# Side-chain replacements in a minibinder against Q8LAR0

The target was the protein with UniProt accession Q8LAR0.

Target sequence: FNDGLLPNGDFELGPRHSDMKGTQVINITAIPNWELSGFVEYIPSGHKQGDMILVVPKGAFAVRLGNEASIKQKISVKKGSYYSITFSAARTCAQDERLNVSVAPHHAVMPIQTVYSSSGWDLYSWAFKAQSDYADIVIHNPGVEEDPACGPLIDGVAMRALFPPRPTNKNILKNGGFEEGPWVLPNISSGVLIPPNSIDDHSPLPGWMVESLKAVKYIDSDHFSVPQGRRAVELVAGKESAVAQVVRTIPGKTYVLSFSVGDASNACAGSMIVEAFAGKDTIKVPYESKGKGGFKRSSLRFVAVSSRTRVMFYSTFYAMRNDDFSSLCGPVIDDVKLLSARRP

Starting binder sequence: SKVTIRIEITVPDPETAEKIAEELKEFIEWLAELLGLEVEIEVEVRGDTVIVTIKIKGDPEEVEWLVKLLEMWLEELAKKLGGRVEVEVERE

Folding the sequences together gives this model.
């Protein structure tokens, strides 16, 4: 498998007219590279259904998954390797629309929310460990509505091989620069949602757990301001936003946790405070954001009390972007390092 | 509203050109049906090049939507096939 869109992952290769009734796809193999089930529609961008206009975020077409609908593609993978899946999704009618993403036996239910971008479209991500040389990737709407066509739009299905970084002799924190993460679609500037998870196995952000109730955003330097490198994390989960990593430490030894706090140049203005934790040691880092980029560096010196130390970044910043007043936003974290230090 | 669209798609080989010509005509007919538009489609294949002439008549907003959709879609399709596309639009 090569990183990027799955074969026909943008749905720009459509069904033959003979396999369609209106926008409904009536043949389960009519969309090239995909196997369908349930009520599936092939939607041209700008298509009107009654008073609703269905707009597609990339290209000309997307797929709408109605009642109990699914799309499936079998992809060649390397057994034992880790992969992330990214896809765009938007609600079309139901208040509580959701998608179930699976590669058996693992799955995740993802609520489709409207608080992360004003367009109603967000990029979602999930990860899995390949159990064989093939992965059956399934995206499924488990919902059942009175209107059988009601359900999320999907577009831009992509996959990326993940190569979790290992600690070095000096930096014991993994993936501190966030350079390893999900595929970022080149023409979509919304960032990629990293969903909450309880363990860092199969995280689309290797080494890190999202410990907030809602997702955080993985952002890229082509579309956002990032403190260093090409990738960063925006703590956008609203009233509580947190990412964490447990690292191996030596009790009694002194360490320095260093990191950047900034804003993504996405009109997220305000008085931000990011709290950094290393075990029970903490520092509060204020950052006055004008929403136009920039960052500052901070550090926390501590003595480890355990062989395992939890490093966490936490924000309660709750605001909407000043340019749309409807998209959640927050401080950016990047360039995280944990180094041993000599005692002064 | 009346619009004439001339599309010229060049692809790496003639077999691909023949396949695209068949599929493109059927697909445009589907879009026109969805929008309630009248279309008249001529398709010619010359070696590795497909020439499609589309005369569209109907509601001005739906005609413009179809024109924009086709321009966007055909550019993406050409990229996937290793080819290129030229589109000329004449409005009346």
């Amino acid at each position: 498998f090569n990183d990027g869109l799955l074969p026909n992952g943008d749905f720009e290769l459509g069904p033959r007219h003979s396999d369609m009734k209106g926008t409904q796809v009536i043949n389960i193999t009519a969309i090239p590279n995909w196997e369908l089930s349930g009520f599936v529609e092939y939607i041209p961008s700008g298509h009107k259904q009654g008073d609703m206009i269905l707009v597609v975020p990339k290209g000309a077409f997307a797929v709408r998954l109605g009642n109990e609908a699914s799309i499936k593609q079998k992809i060649s993978v390397k057994k034992g390797s880790y992969y992330s899946i990214t896809f765009s999704a938007a609600r079309t009618c139901a208040q509580d629309e959701r998608l179930n993403v699976s590669v058996a036996p693992h799955h995740a239910v993802m609520p489709i929310q409207t608080v992360y971008s004003s367009s109603g479209w967000d990029l979602y991500s999930w990860a899995f460990k390949a159990q064989s040389d093939y992965a059956d990737i399934v995206i499924h709407n488990p919902g059942v509505e009175e209107d059988p066509a009601c359900g999320p739009l999907i577009d831009g299905v992509a996959m990326r091989a993940l190569f979790p970084p290992r600690p070095t002799n000096k930096n014991i924190l993994k993936n501190g620069g966030f350079e390893e993460g999900p595929w970022v679609l080149p023409n979509i500037s919304s960032g990629v949602l990293i969903p909450p998870n309880s363990i860092d196995d199969h995280s689309p952000l290797p080494g890190w757990m999202v410990e907030s109730l809602k997702a955080v955003k993985y952002i890229d330097s082509d579309h956002f301001s990032v403190p260093q490198g090409r990738r960063a994390v925006e703590l956008v989960a609203g009233k509580e936003s947190a990412v964490a990593q447990v690292v191996r430490t030596i009790p009694g030894k002194t360490y320095v946790l260093s990191f950047s706090v900034g804003d993504a140049s996405n009109a997220c203005a305000g008085s931000m405070i990011v709290e950094a934790f290393a075990g029970k040691d903490t520092i509060k880092v204020p950052y006055e954001s004008k929403g136009k980029g920039g960052f500052k560096r901070s550090s926390l010196r501590f003595v480890a009390v355990s062989s395992r130390t939890r490093v966490m970044f936490y924000s309660t910043f709750y605001a909407m972007r000043n340019d749309d007043f409807s998209s959640l936003c927050g401080p950016v974290i990047d360039d995280v390092k944990l180094l041993s230090a000599r005692r002064p | 509203s009346k619009v004439t669209i001339r599309i010229e798609i060049t692809v790496p080989d003639p077999e691909t050109a023949e396949k695209i010509a068949e599929e493109l005509k059927e697909f445009i007919e589907w879009l026109a049906e969805l929008l309630g538009l009248e279309v008249e489609i001529e398709v010619e294949v010359r070696g590795d090049t497909v020439i499609v002439t589309i005369k569209i008549k109907g509601d001005p907003e739906e005609v413009e939507w179809l024109v924009k959709l086709l321009e966007m879609w055909l550019e993406e399709l050409a990229k996937k096939l290793g080819g290129r596309v030229e589109v000329e639009v004449e409005r009346e």

All structures and outcomes here came from computational predictions of the complex, and none was measured.

## W65Y and M72F

The first mutant changed two residues in the binder's second helix. Trp65 lay against target Pro44, Ser45 and Gly46 and hydrogen-bonded to the Ser45 backbone, while Met72 rested on target Gly59. With both replaced, predicted binding suffered badly.

The binder could no longer be placed reliably on the target. A rigid phenyl ring may have fitted poorly where flexible methionine had been, but this pair alone could not assign the blame.

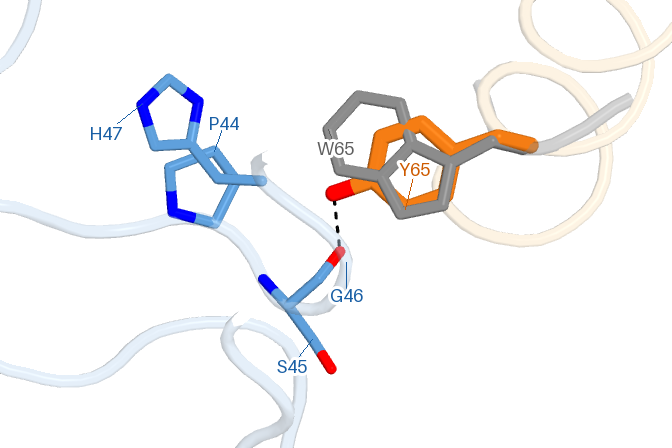
W65Y, with the old side chain in gray, the new one in orange, and target Pro44, Ser45, Gly46 and His47 in blue. These views use one predicted model apiece and draw its polar contacts as dashes; the discussion ignores those that don't recur across predictions.

## K19E and W65Y

Here the same replacement of Trp65 came with a charge reversal at Lys19, a first-helix residue with no steady target contact. Set against the starting design, predicted affinity came out about even, and neither change was kept.

Glu19 also stayed out of the interface. Tyr65 gave up target Pro44 but still covered Ser45 and Gly46, and it hydrogen-bonded to the backbones of Ser45 and His47. Tyrosine thus seemed tolerable, which cast suspicion on Phe72 in the previous mutant.

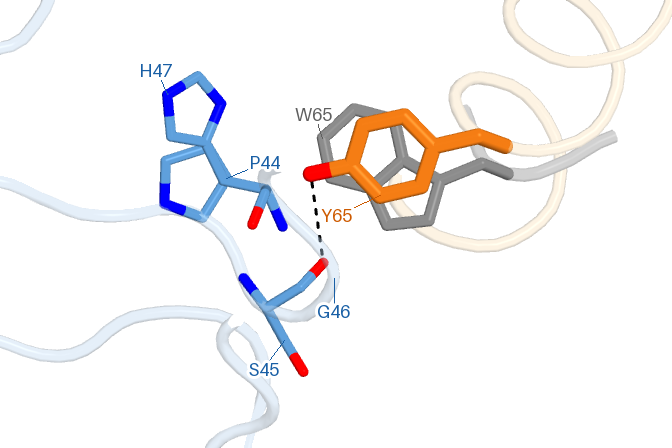
W65Y beside target Pro44, Ser45, Gly46 and His47.

## L34Y and W65Y

W65Y was next paired with a replacement of Leu34, which sat in the first helix against target Gly22, Thr23 and Pro44. With the starting design as the baseline, the pair lowered modelled affinity.

Tyr34 left target Gly22, reached His47 and hydrogen-bonded to Gln49, while Tyr65 kept a bond to the Ser45 backbone. Other contacts appeared too, but binder Trp30 and Leu31 both came off target Pro44. The larger ring at position 34 may have pried apart this hydrophobic cluster.

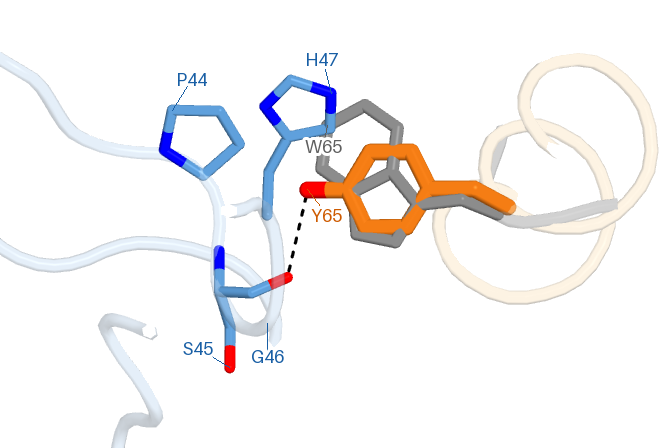
W65Y with target residues Pro44 through His47.

## W65Y and K68Y

This mutant combined the replacement of Trp65 with one a helical turn away at Lys68, which had no steady partner on the target. It was predicted to leave the binder slightly better able to bind, and both changes were carried forward.

Tyr65 again bonded to the backbones of target Ser45 and His47, Tyr68 found no lasting contact, and binder Leu31 lost target Pro44. The backbone bonding may have helped, though it had brought no net gain alongside K19E.

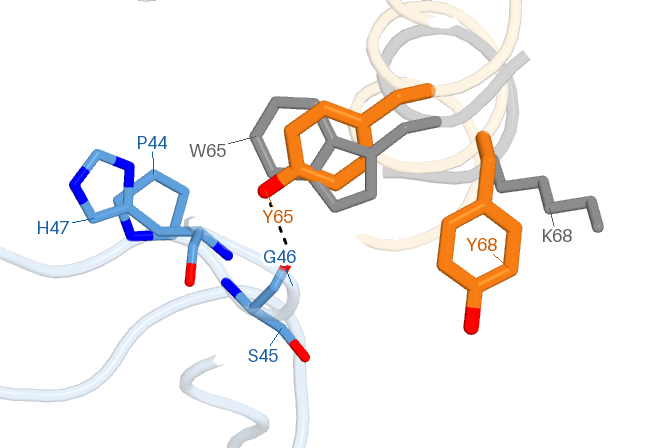
W65Y and K68Y, shown with target Pro44, Ser45, Gly46 and His47.

## K80R

Lys80, in the binder's second helix, formed a salt bridge with target Asp10 and leaned on Glu12. When it became arginine, predicted binding suffered severely.

No dependable arrangement of the complex emerged. Positive charge alone was evidently not enough, and the broad guanidinium group may not have fitted where lysine's compact amine did.

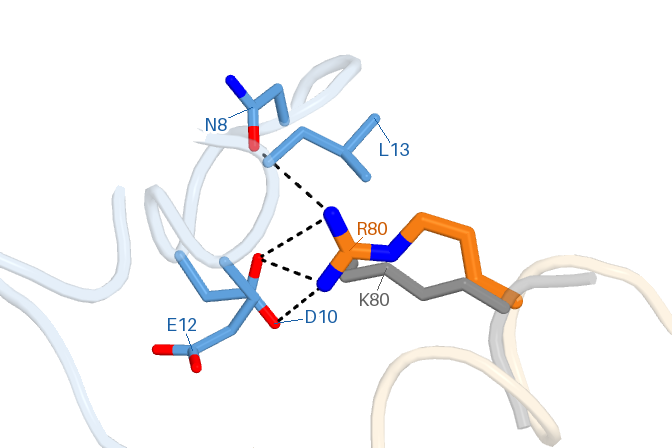
K80R with target Asn8, Asp10, Glu12 and Leu13.

## Y68E

Binder Tyr68, which made no consistent contact with the target, became glutamate. Against the best design so far, computed affinity came out slightly ahead, and Glu68 was kept.

The glutamate did not engage the target either, and binder Phe27 lost a contact with target Gly14. The contacts did not explain this small gain.

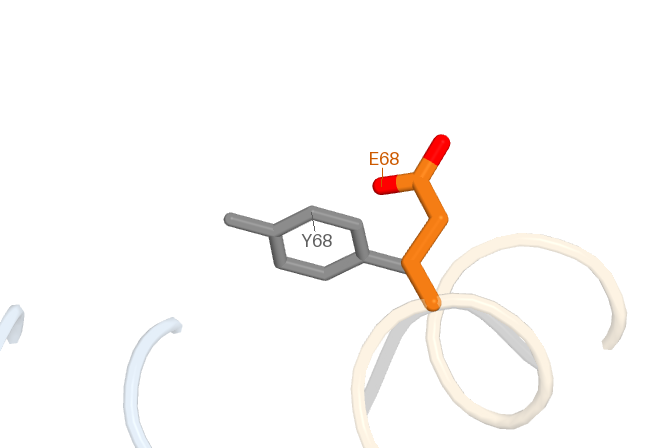
Y68E, with no target residue near enough to be drawn.

## L34M and E68K

Binder Leu34, now touching target Gly22, Thr23, Pro44 and His47, became methionine, and the noncontacting Glu68 returned to lysine. Relative to the best design so far, these replacements sharply lowered predicted affinity.

The modelled complex was too uncertain to interpret. Since Lys68 had been compatible with a well-defined interface at the start, methionine was the likelier culprit, perhaps lacking the branched shape that suited this spot.

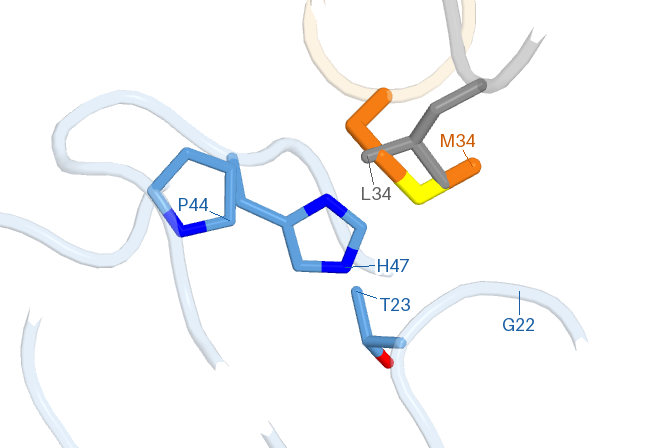
L34M among target Gly22, Thr23, Pro44 and His47.

## I20Y and E68K

Neither Ile20, in the binder's first helix, nor Glu68 touched the target steadily. Replacing them with tyrosine and lysine was expected to leave the binder slightly less able to bind.

Both new residues stayed clear of the interface. Binder Trp30 gained target Thr23, but Glu26 lost its salt bridge to target Arg16, an indirect change that might account for the small decline.

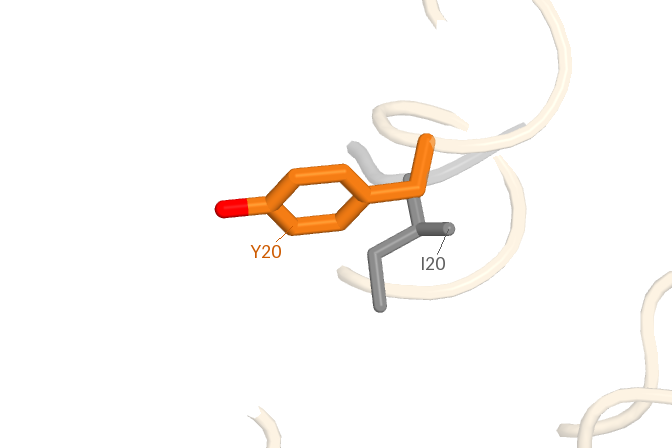
I20Y, with no target residue within drawing range.

## E26H and W73V

In the first helix, Glu26 paired with target Arg16 and touched His17. In the second, Trp73 lay against target Glu12, Ala60 and Phe61 and hydrogen-bonded to the Glu12 backbone. With histidine and valine in their places, modelled binding deteriorated greatly.

The binder found no convincing position. Valine could supply neither the indole's broad surface nor its hydrogen bond, and histidine lacked the negative charge, so either replacement could have done the damage.

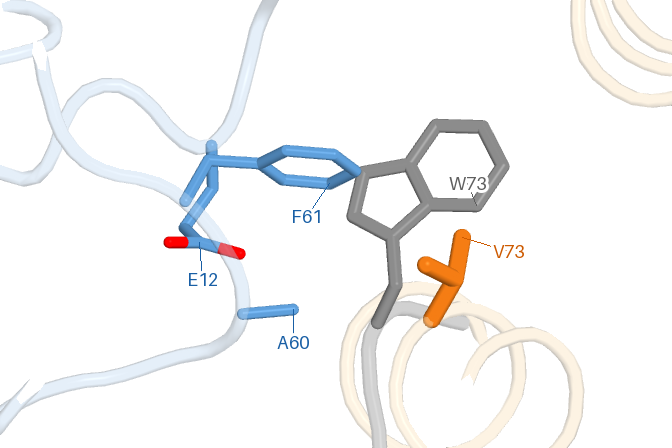
W73V with target Glu12, Ala60 and Phe61.

## L34I and E68K

Binder Leu34, seated on target Gly22, Thr23, Pro44 and His47, became its isomer, while Glu68, outside the interface, became lysine. This mutant's predicted affinity came out behind that of the best design so far.

Ile34 held on to Gly22, Thr23 and Pro44 but missed His47, and binder Trp30 picked up target Thr23. Branching closer to the backbone may have spoiled the fit, although E68K could have contributed.

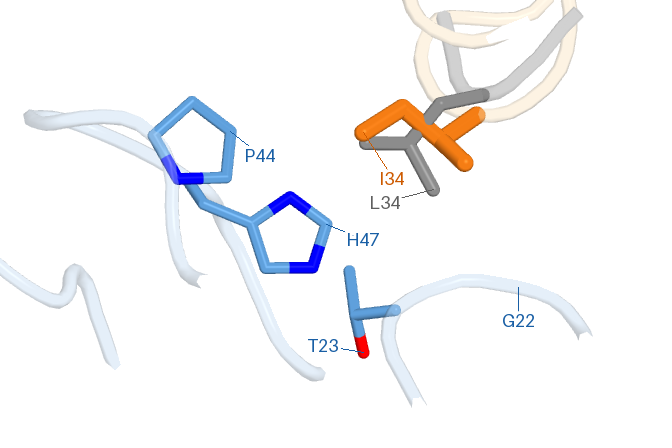
L34I beside target Gly22, Thr23, Pro44 and His47.

## I20W and E68K

Binder Ile20 and Glu68, both without regular target partners, became tryptophan and lysine. Compared with the best design so far, this raised predicted affinity slightly, and both replacements were adopted.

Trp20 reached target Leu13, while Lys68 remained uninvolved. Tyrosine had made no such contact in the same background, so the larger indole plausibly added a little hydrophobic packing at the rim.

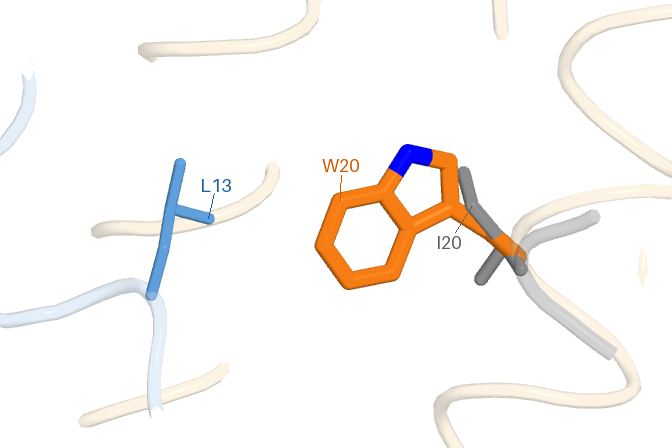
I20W next to target Leu13.

## E33L

Glu33, in the binder's first helix, hydrogen-bonded to target His17. Leucine there was predicted to leave the binder less able to bind.

Leu33 still touched His17 but could not make that bond. Contacts shifted elsewhere in both directions, with binder Trp30 losing target Phe61 and binder Leu69 gaining target Ser45, among others. The histidine appeared to prefer a polar partner.

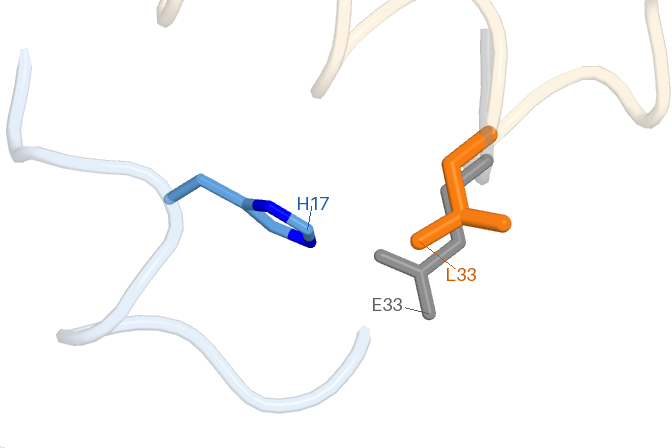
E33L next to target His17.

## L31M

Leu31, also in the first helix, touched target Pro44 and Phe61 in the best design so far. With methionine in its place, predicted binding improved, and the replacement was kept.

Met31 itself touched only Pro44. Around it, binder Glu26 gained a hydrogen bond to the target's His17 backbone, and binder Trp30 and Glu76 reached target Thr23 and Glu12, respectively. Binder Phe27 and Leu34 lost target Tyr42 and Pro44. The flexible, unbranched side chain may have let both helices settle more favorably.

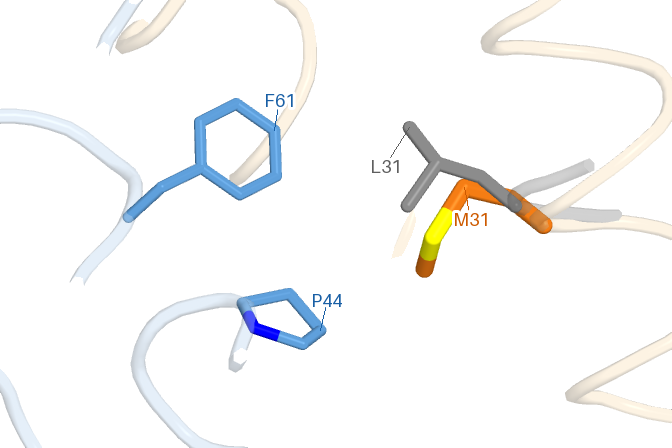
L31M with target Pro44 and Phe61.

## W20I, E29D and M31L

By now binder Trp20 had no steady target contact, Glu29 only grazed target His17, and Met31 rested on target Pro44. This mutant restored the starting residues at positions 20 and 31 and shortened the acid at 29. Its computed affinity fell behind that of the best design so far.

Ile20, Asp29 and Leu31 made much the same contacts as their predecessors, and binder Phe27 regained target Tyr42. Undoing the helpful L31M was a plausible cause, though not isolated here.

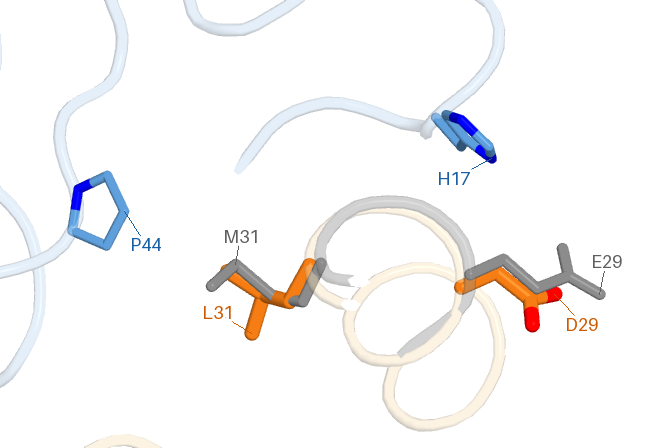
M31L and E29D with target His17 and Pro44.

## W20I, E26Q and M31L

The same two reversions accompanied a replacement of binder Glu26, which lay along target Arg16 and bonded to the His17 backbone. Taking the best design so far as the baseline, the three greatly lowered predicted affinity.

Gln26 merely brushed target Arg16, His17 and Ser18, and Leu31 only skimmed target Phe61. The second helix also lost contacts with target Glu12, Gly59 and Ala60. The steeper fall than in the previous mutant suggested that negative charge near Arg16 mattered.

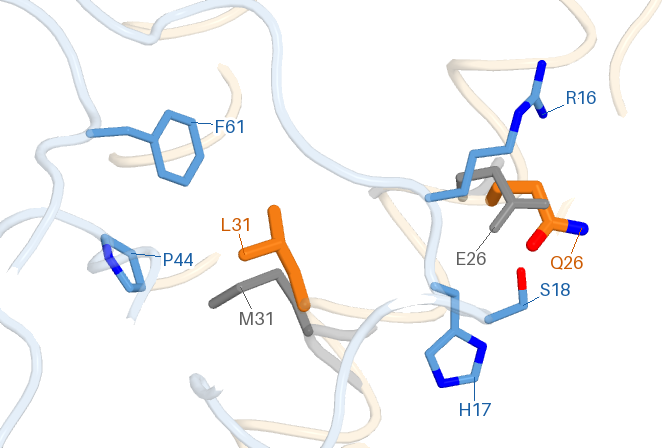
E26Q and M31L with target Arg16, His17, Ser18, Pro44 and Phe61.

## W20I, M31L and M72W

Here the reversions came with tryptophan in place of binder Met72, which covered target Gly59 and Ala60. The resulting binder was expected to be far less able to bind.

Trp72 touched the same two residues, but Leu31 scarcely reached the target, and binder Trp30 lost target Thr23 and Phe61. A bulky ring against such small residues may have propped the surfaces apart. That would also fit M72F, although neither aromatic was tried alone.

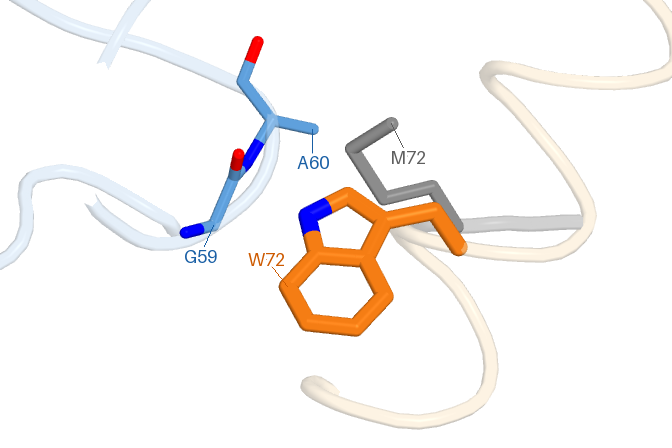
M72W against target Gly59 and Ala60.

## W20I, M31L and E62Y

This mutant joined the two reversions to a replacement of Glu62, a second-helix residue with no stable target contact. Predicted binding suffered heavily.

Neither Ile20 nor Tyr62 engaged the target, and Leu31 touched target Pro44 and Phe61. Binder Glu33 and Glu76 lost their packing against target His17 and Glu12, respectively. These modest shifts did not readily explain so large a drop.

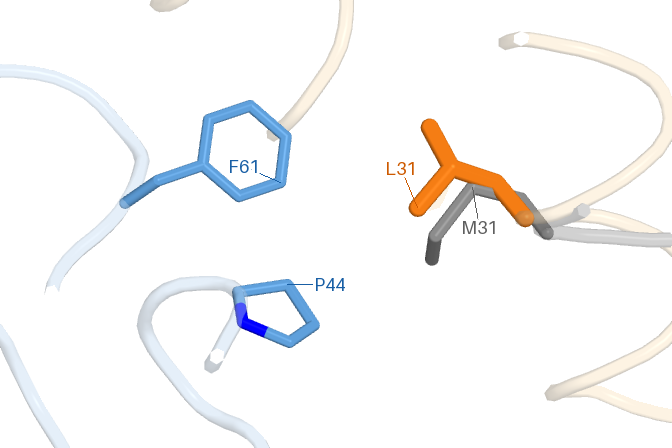
M31L beside target Pro44 and Phe61.

## The best design and what the target favored

The best design overall carried I20W, L31M and W65Y, with position 68 back at its original lysine. Its interface was modelled with confidence, and its predicted binding was far better than that of the starting design.

Final sequence: SKVTIRIEITVPDPETAEKWAEELKEFIEWMAELLGLEVEIEVEVRGDTVIVTIKIKGDPEEVEYLVKLLEMWLEELAKKLGGRVEVEVERE

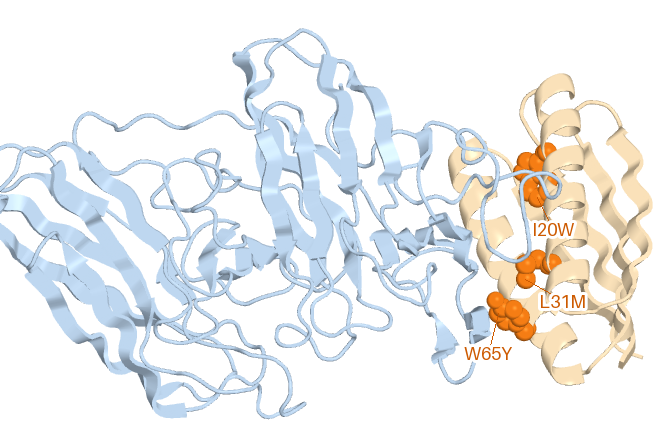
The whole final complex, with the target in pale blue, the binder in pale orange and the side chains that differ from the start as orange spheres.

The predictions favored two helices presenting a hydrophobic face to the target around Pro44, Ala60 and Phe61. Binder Trp30 and Trp73 combined broad packing with hydrogen bonds to the target backbone at Gly22 and Glu12, supported by binder Phe27 and Leu69, though none of these was varied alone. Around them, shape seemed to count for more than bulk, with flexible methionine favored at 31 and 72 and leucine at 34. Tyrosine at 65 suited the backbone of target Ser45 and His47, while tryptophan at 20 offered a small benefit without a lasting contact.

At the polar edges, the predictions favored binder Glu26 near target Arg16, which also paired with binder Glu22 in the final model. They likewise favored Glu33 bonded to target His17, and lysine specifically at 80, opposite target Asp10.

The clearest replacements to avoid were K80R and E33L, each of which weakened predicted binding on its own. Aromatics at 72, tyrosine, methionine or isoleucine at 34, loss of the acid at 26, W73V, E29D and E62Y also appeared only in poorer mutants, but always alongside other changes, so the case against each was less certain.